Mutating a minibinder against a DUF2442 domain

The target is a DUF2442 domain-containing protein from Pseudomonadota.

Target sequence: MHKHNIRQAKYHDGYKIFLGFDDGLKGIVDLKNFIFNNSFSAFKRLQDKNQFKNFILENHTLAWGNDLDLAPEFLYDLLKKTIKN

Starting minibinder: SEEEEVRRAFEALSPEQQERVKRQHLAELKRLAAGARSPEEEIAILREFGSLLFAGGESEGSPEALRFLAGIIRRVANQ

A model of the two together, with the target as the first chain:
């Protein structure tokens, strides 16, 4: 269903991850605002940087195990907004 | 299919309308997830109803989930 695939992901610093998408879009997304300012308790463990850093690429997107992941479209849009600024 | 109809309705919106749908979807998703009684229940809600935020797997197309998103799209389209 998703139109964008993440081909690479590399921890950068803090709550930032370098993402590279299959269409060539790439850059650093900052997930701090999402992790600290959402109401989803499932994401609270990611406030611990050691847990945040322990991501994998699963099904072409970021995942942290136990069915916790993010849609590649969400990450793509977030990256586009970051670059526009 | 119903899933395709919802997807097409979203894609027919302007970029500005799509952003409003995403904001409203997040707000309403927070309300649904606040009723969860465990982290496992919260994740299940997010994966079923949170298709704009989560990968969703193969089960994202439940009738309830499709109506949830379609309602938001329709409301935004009428603004």
């Amino acid at each position: 269903m998703h139109k964008h695939n993440i081909r690479q992901a590399k921890y950068h610093d803090g709550y930032k991850i370098f993402l590279g998408f299959d269409d060539g879009l790439k850059g650093i997304v900052d997930l701090k605002n999402f992790i600290f300012n959402n109401s989803f308790s499932a994401f609270k463990r990611l406030q611990d940087k050691n847990q945040f850093k322990n991501f994998i690429l699963e099904n072409h997107t970021l995942a942290w195990g136990n069915d916790l992941d993010l849609a590649p479209e969400f990450l793509y849009d977030l990256l586009k907004k970051t670059i526009k600024n | 299919s119903e899933e395709e109809e919802v997807r097409r309705a979203f894609e027919a919106l302007s970029p500005e309308q799509q952003e409003r749908v995403k904001r409203q979807h997040l707000a309403e998703l927070k309300r649904l997830a606040a009723g969860a009684r465990s982290p496992e229940e919260e994740i299940a809600i997010l994966r079923e109803f949170g298709s704009l935020l989560f990968a969703g797997g193969e089960s994202e197309g439940s009738p309830e989930a499709l109506r949830f998103l379609a309602g938001i799209i329709r409301r935004v389209a009428n603004q």

Every structure and binding effect described here is computed, and none has been measured.

1. P15E/L26G/L53F, made in the starting design, is predicted to destabilize the complex severely. The variant cannot be placed reliably on the target. In the parent, binder L26 rests against target F40, while loop residue L53 meets target F74 and makes a backbone hydrogen bond with target A71. Glycine removes a hydrophobic contact and may weaken the binder's second helix, but the effects of these mutations cannot be separated.

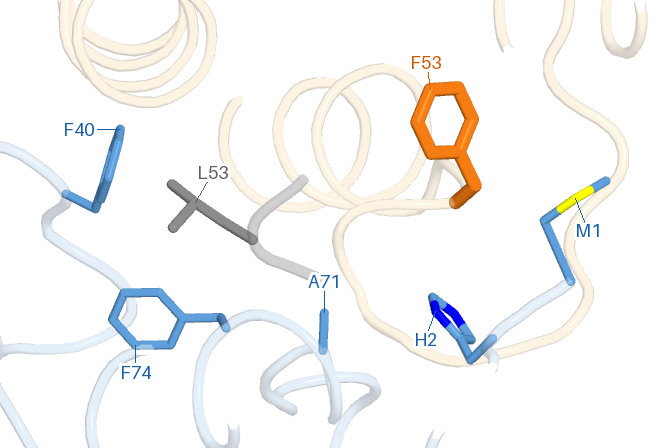
L53F laid onto the parent's pose near target M1, H2, F40, A71 and F74, with the old side chain gray, the new one orange and target residues blue. These views use one predicted model apiece and draw its polar contacts as dashes; the text follows the consensus of the predictions, so the two can differ.

2. With E58S, computed binding is essentially unchanged. This binder loop position makes no lasting contact with the target as either glutamate or serine, so there is little to gain or lose in this pose. The starting design remains the parent.

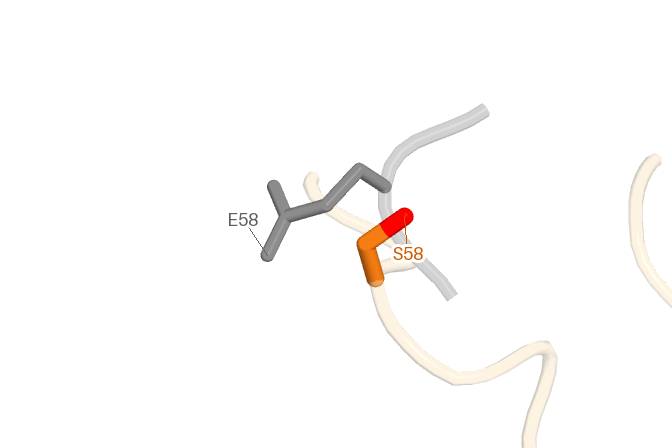
E58S, with no target residue near enough to be drawn.

3. L29R is predicted to diminish binding sharply, leaving no dependable pose. Binder L29, in the second helix, lies against the ring of target F40. A long, charged arginine probably fits poorly in that hydrophobic spot, and it might also disturb the binder's own packing.

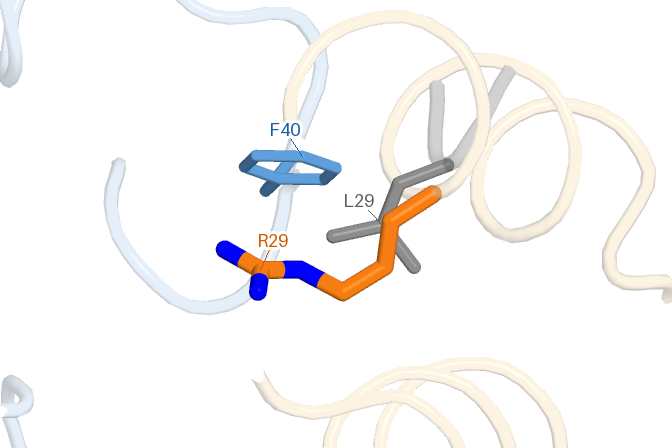
L29R laid onto the parent's pose beside target F40.

4. L52Q sends computed binding far down, and the binder's placement becomes uncertain. Binder L52 only grazes target A71 and F74, too little to explain such a loss. One possibility is that a polar glutamine unsettles the loop that presents binder L53 and F54 to the target.

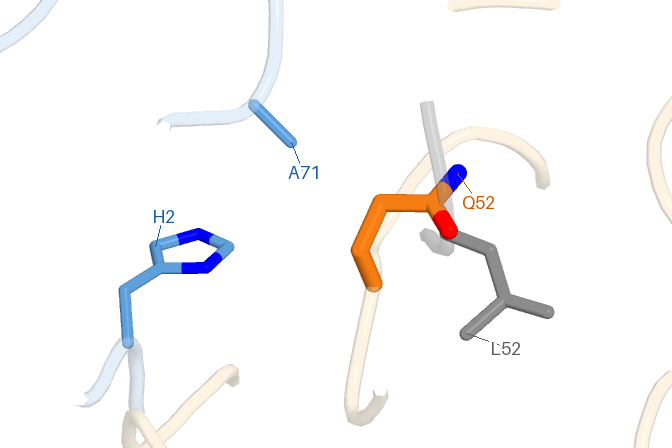
L52Q laid onto the parent's pose near target H2 and A71.

5. K30E is predicted to boost binding. In the second helix, binder K30 leans on target S39 and F40. Glutamate keeps that contact and adds a hydrogen bond to the backbone of target S39. A carboxylate can accept a bond from a backbone NH, which lysine cannot do, and this may account for the gain. The variant becomes the parent.

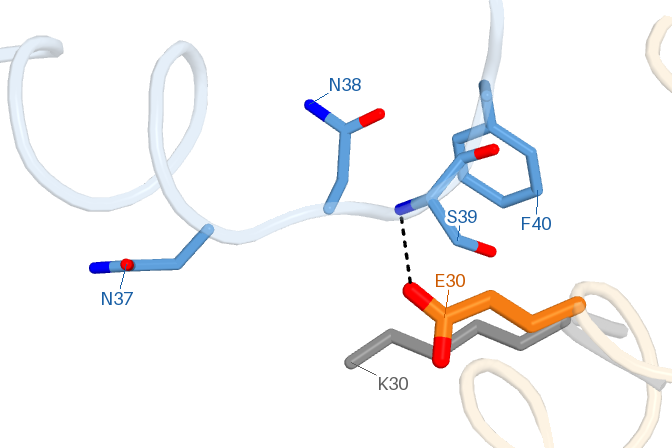
K30E next to target N37, N38, S39 and F40.

6. E48R/L52P/A55V is predicted to stabilize the complex greatly. Binder P52 now sits against target M1, V55 trades a backbone hydrogen bond to target D69 for light contact with target D69, L70 and A71, and position 48 stays off the interface. The striking change is at binder F54, which takes over from L53 both the backbone bond to target A71 and the contact with target F74, and also reaches target F34. Binder E30 loses its backbone bond to target S39. The reseated loop, with F54 among the target's aromatic rings, probably explains the gain, though no single mutation can be credited. All three are carried forward.

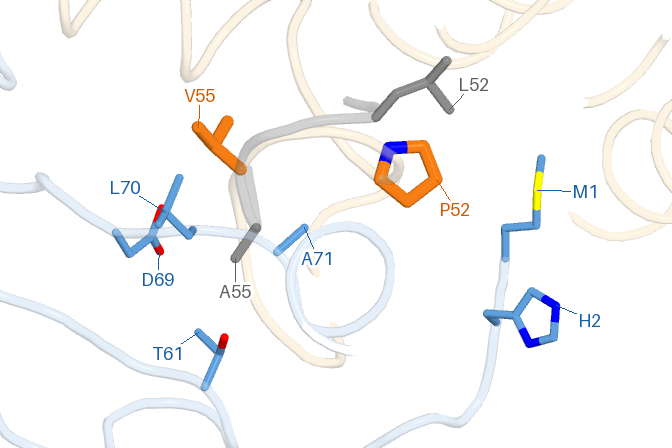
A55V and L52P with target M1, H2, T61, D69, L70 and A71.

7. For K22E/A33E/L69D, computed binding drops steeply and no trustworthy pose emerges. In the parent, binder K22 forms a salt bridge with target D77, A33 touches target F40, and the binder's L69, in its fourth helix, touches target M1. The mutations set one acid against another and put charges into hydrophobic contacts. Any of these could be responsible.

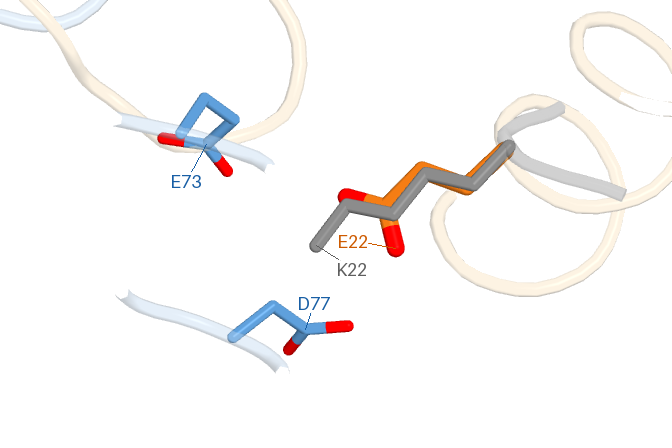
K22E laid onto the parent's pose near target E73 and D77.

8. L53F on its own is predicted to leave binding about where it was. Binder L53 now lies against target M1, and phenylalanine does the same, so the site seems to accept either hydrophobic shape. Binder E19 loses its salt bridge to target K81 with little apparent net cost. The parent keeps its leucine.

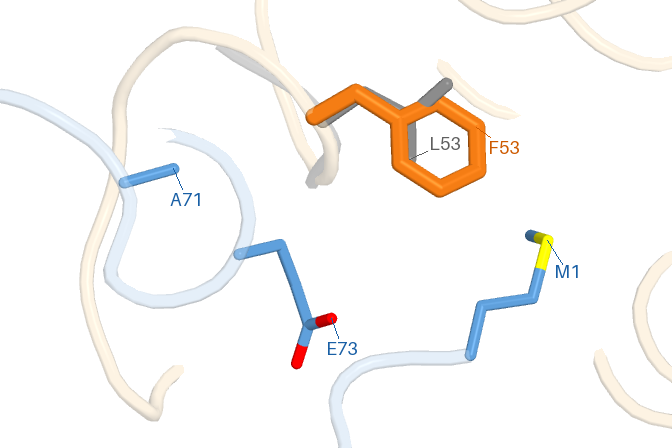
L53F beside target M1, A71 and E73.

9. E30K/V55K/E58Q is predicted to destabilize the complex substantially. The pose shifts as binder K55 reaches target N59, T61 and P72 and makes a backbone hydrogen bond to target D69. Binder Q58 loses the hydrogen bonds that E58 makes in the parent with target N59 and H60, while K30 still touches target S39 and F40. Elsewhere, binder L53 returns to target A71, F10 and P52 leave target M1, and L29 leaves target F40. The new contacts apparently fail to make up for this partial undoing of the loop arrangement.

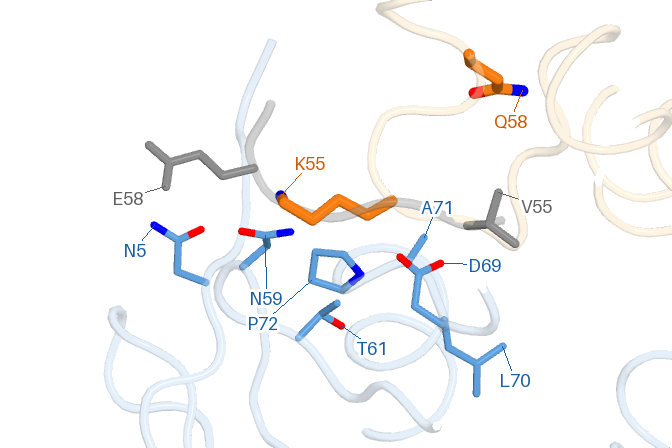
V55K and E58Q with target N5, N59, T61, D69, L70, A71 and P72.

10. R7E causes a large fall in computed binding. Binder R7, in the first helix, lies along target M1, whereas glutamate hardly reaches it. Binder E58 also lets go of target N59 and H60. The shorter side chain offers less surface to the methionine, and its negative charge may be unwelcome on a target face that carries several acids.

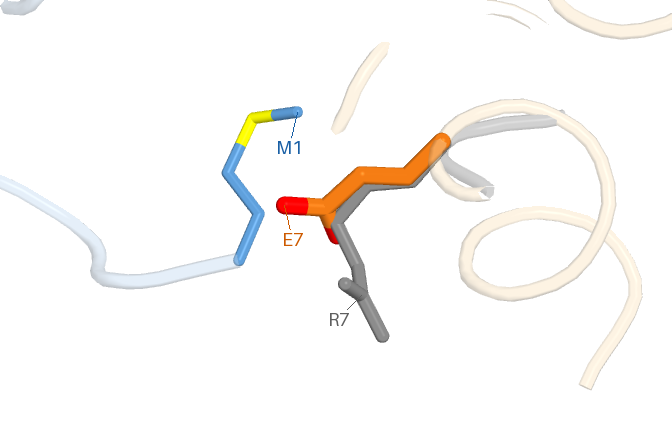
R7E near target M1, with the parent laid onto the variant's pose.

11. E42A/L53A/F54Y is predicted to diminish binding drastically, and the model finds no convincing placement. In the third helix, binder E42 hydrogen-bonds to the side chain of target S41 and the backbone of S41 and A42, which an alanine side chain cannot do. L53A trims a contact with target M1. F54Y brings a hydroxyl into the hydrophobic pocket of target F34, F40, F43, L70 and F74. Each is a plausible cause.

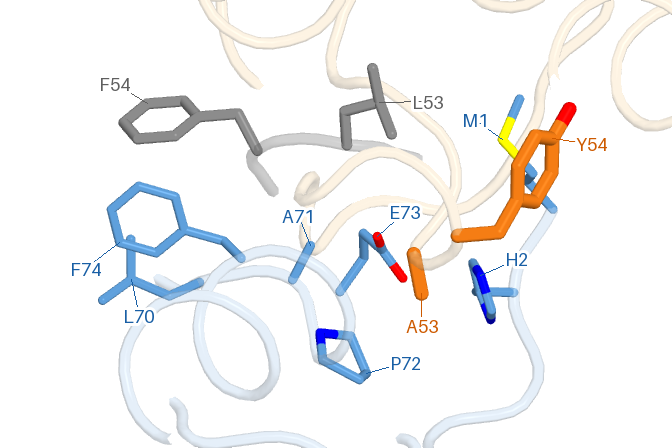
F54Y and L53A laid onto the parent's pose near target M1, H2, L70, A71, P72, E73 and F74.

12. With P15E alone, computed binding goes down by a wide margin. Neither residue has a lasting target contact, yet binder F10 parts from target M1, and F54 from target L70 and F74. The effect looks indirect: proline at the start of the second helix may help set the binder's shape. This mutation could also have contributed to the loss in variant 1.

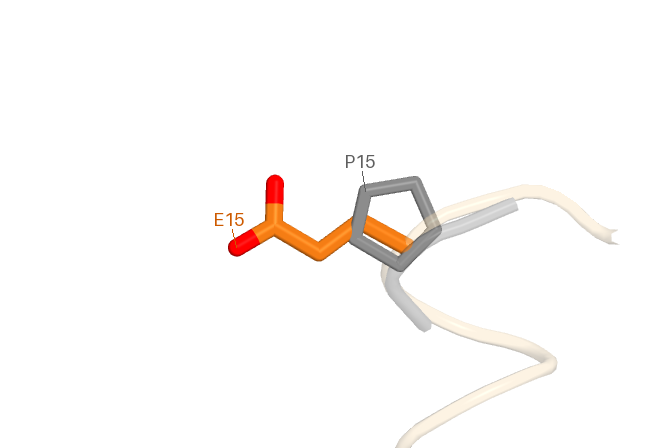
P15E with the parent laid onto the variant's pose and no target residue close enough to show.

13. E11R/L26F/E58S/G61P is predicted to stabilize the complex. Binder R11 reaches target M1 and H2, where glutamate made no lasting contact. Binder F26 keeps the contact with target F40 and extends to F34, plausibly a good match of aromatic surfaces. Binder S58 gives up a hydrogen bond to target H60 for an added one to the backbone of target N59, while P61 stays clear of the target. In the first helix, binder E3 gains a salt bridge to target K3, and R7 gains contact with target K3 and a backbone bond to target M1. Binder E30 loses some packing against target S39. The gain belongs to the whole set, which becomes the parent.

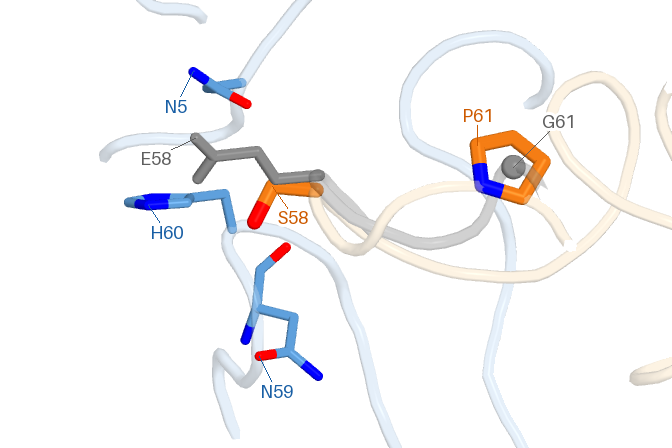
E58S and G61P near target N5, N59 and H60.

14. Computed binding falls heavily with F10Y/E19L/E42R, and the pose is no longer well defined. Binder F10 had rested on target M1. Binder E19 had paired with target K81, though it also sat near the like charge of target D77. E42R is a likely suspect, since arginine cannot accept hydrogen bonds from the backbone of target S41 and A42, but this variant does not isolate it.

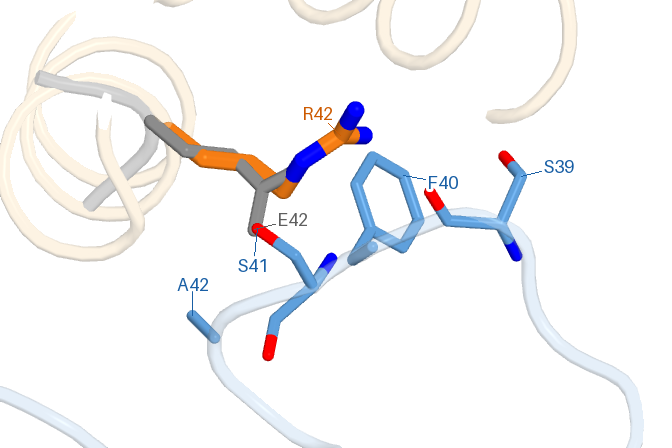
E42R laid onto the parent's pose beside target S39, F40, S41 and A42.

15. F10N/R11Q/I43T is predicted to diminish binding greatly. Binder N10 only brushes target M1, Q11 swaps packing against target M1 and H2 for a hydrogen bond to the M1 backbone, and T43 loses touch with target A42 and D67. Binder R7 also loses several interactions, including its salt bridge to target E73. Smaller polar side chains seem to cover these surfaces poorly, even though binder R47 gains a salt bridge to target D67 and binder L69 meets target M1.

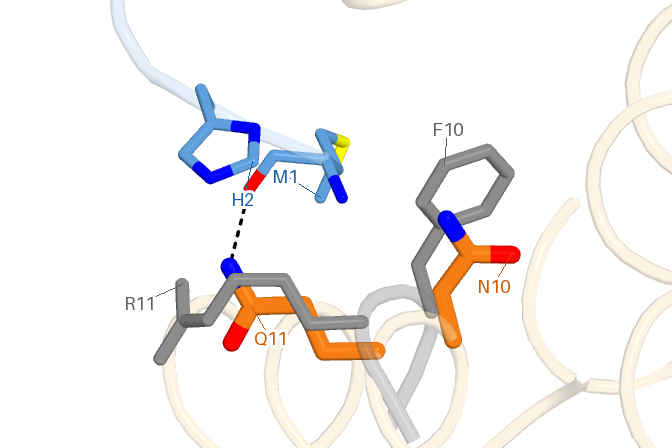
R11Q and F10N next to target M1 and H2.

16. E42S is predicted to destabilize the complex markedly. Binder S42 still hydrogen-bonds to the backbone of target S41 and A42, but it loses the side-chain bond to S41 and the contact with target F40. Farther away, binder E3, R11 and R47 lose interactions with target K3, H2 and D67, respectively, despite new contacts from binder E30 and S38. Glutamate's reach and charge appear to matter here, beyond the ability to bond to the backbone.

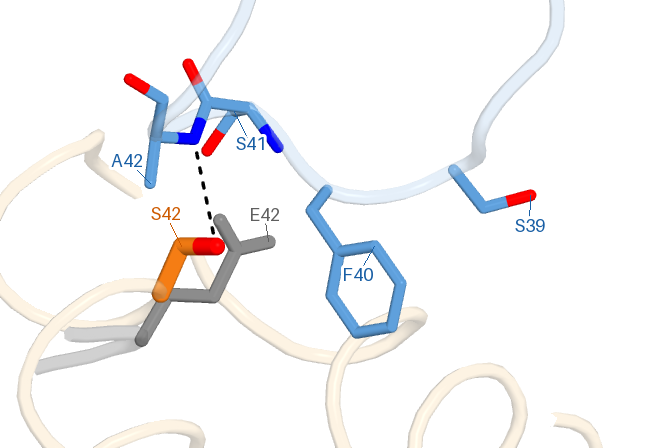
E42S with target S39, F40, S41 and A42.

17. R7Y/R11S/P52V takes computed binding a long way down. Binder Y7 still lies on target M1 but lacks arginine's backbone bond to it, its contact with target K3 and its salt bridge to target E73. Binder S11 bonds to the target M1 backbone without packing against M1 or H2, and V52 only skims target M1, A71 and E73. Together the mutations seem to loosen the hold on the target's N-terminus.

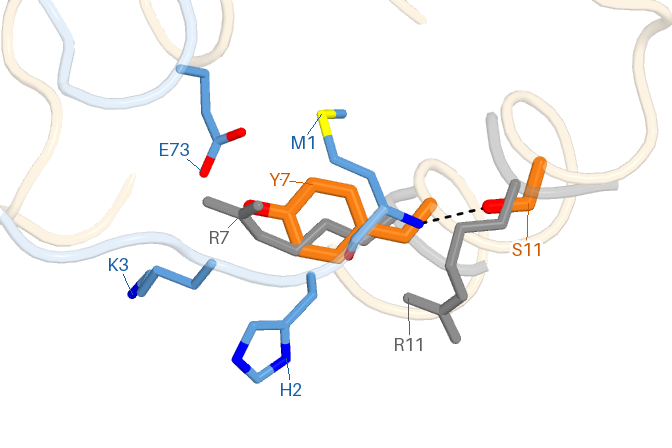
R7Y and R11S near target M1, H2, K3 and E73.

The best design is variant 13, which carries E11R/L26F/K30E/E48R/L52P/A55V/E58S/G61P. It has a confidently modelled interface and is predicted to bind far more strongly than the starting design.

Final sequence: SEEEEVRRAFRALSPEQQERVKRQHFAELERLAAGARSPEEEIAILRRFGSPLFVGGSSEPSPEALRFLAGIIRRVANQ

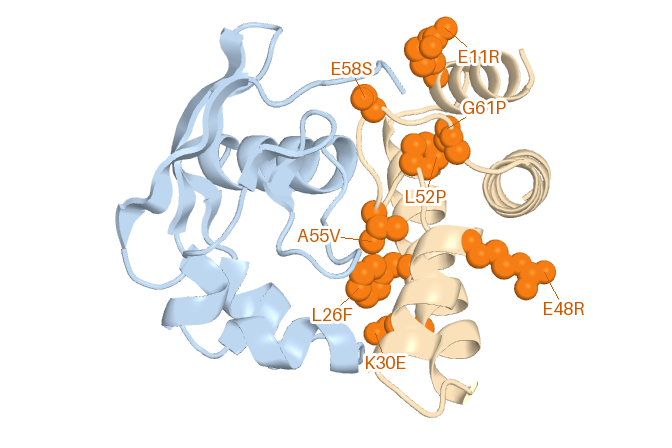
The final complex, with the target pale blue, the binder pale orange and the side chains changed from the start shown as orange spheres.

For this target, the predictions favor hydrophobic cover over the patch formed by F34, F40, F43, L70 and F74. Binder F54 fills it while bonding to the backbone of target A71, with F26, A33 and L46 gathered around target F40. Beside the patch, the predictions favor glutamates at binder positions 30 and 42, facing target S39, S41 and A42.

The target's N-terminus provides another hold. The favored arrangement surrounds target M1 with binder F10, P52, a leucine or phenylalanine at 53, and long arginines at 7 and 11. Around the edges, binder R7, K22 and R47 pair with target E73, D77 and D69, binder E3 and E19 pair with target K3 and K81, and the backbone of binder S58 bonds to target N59.

The single mutations predicted to be costly, and so best avoided, put an acid at binder position 7, arginine at 29, serine at 42 or glutamine at 52, or replace P15 with glutamate. Variants combining several changes also argue, less directly, against small polar or charged residues in the hydrophobic contacts.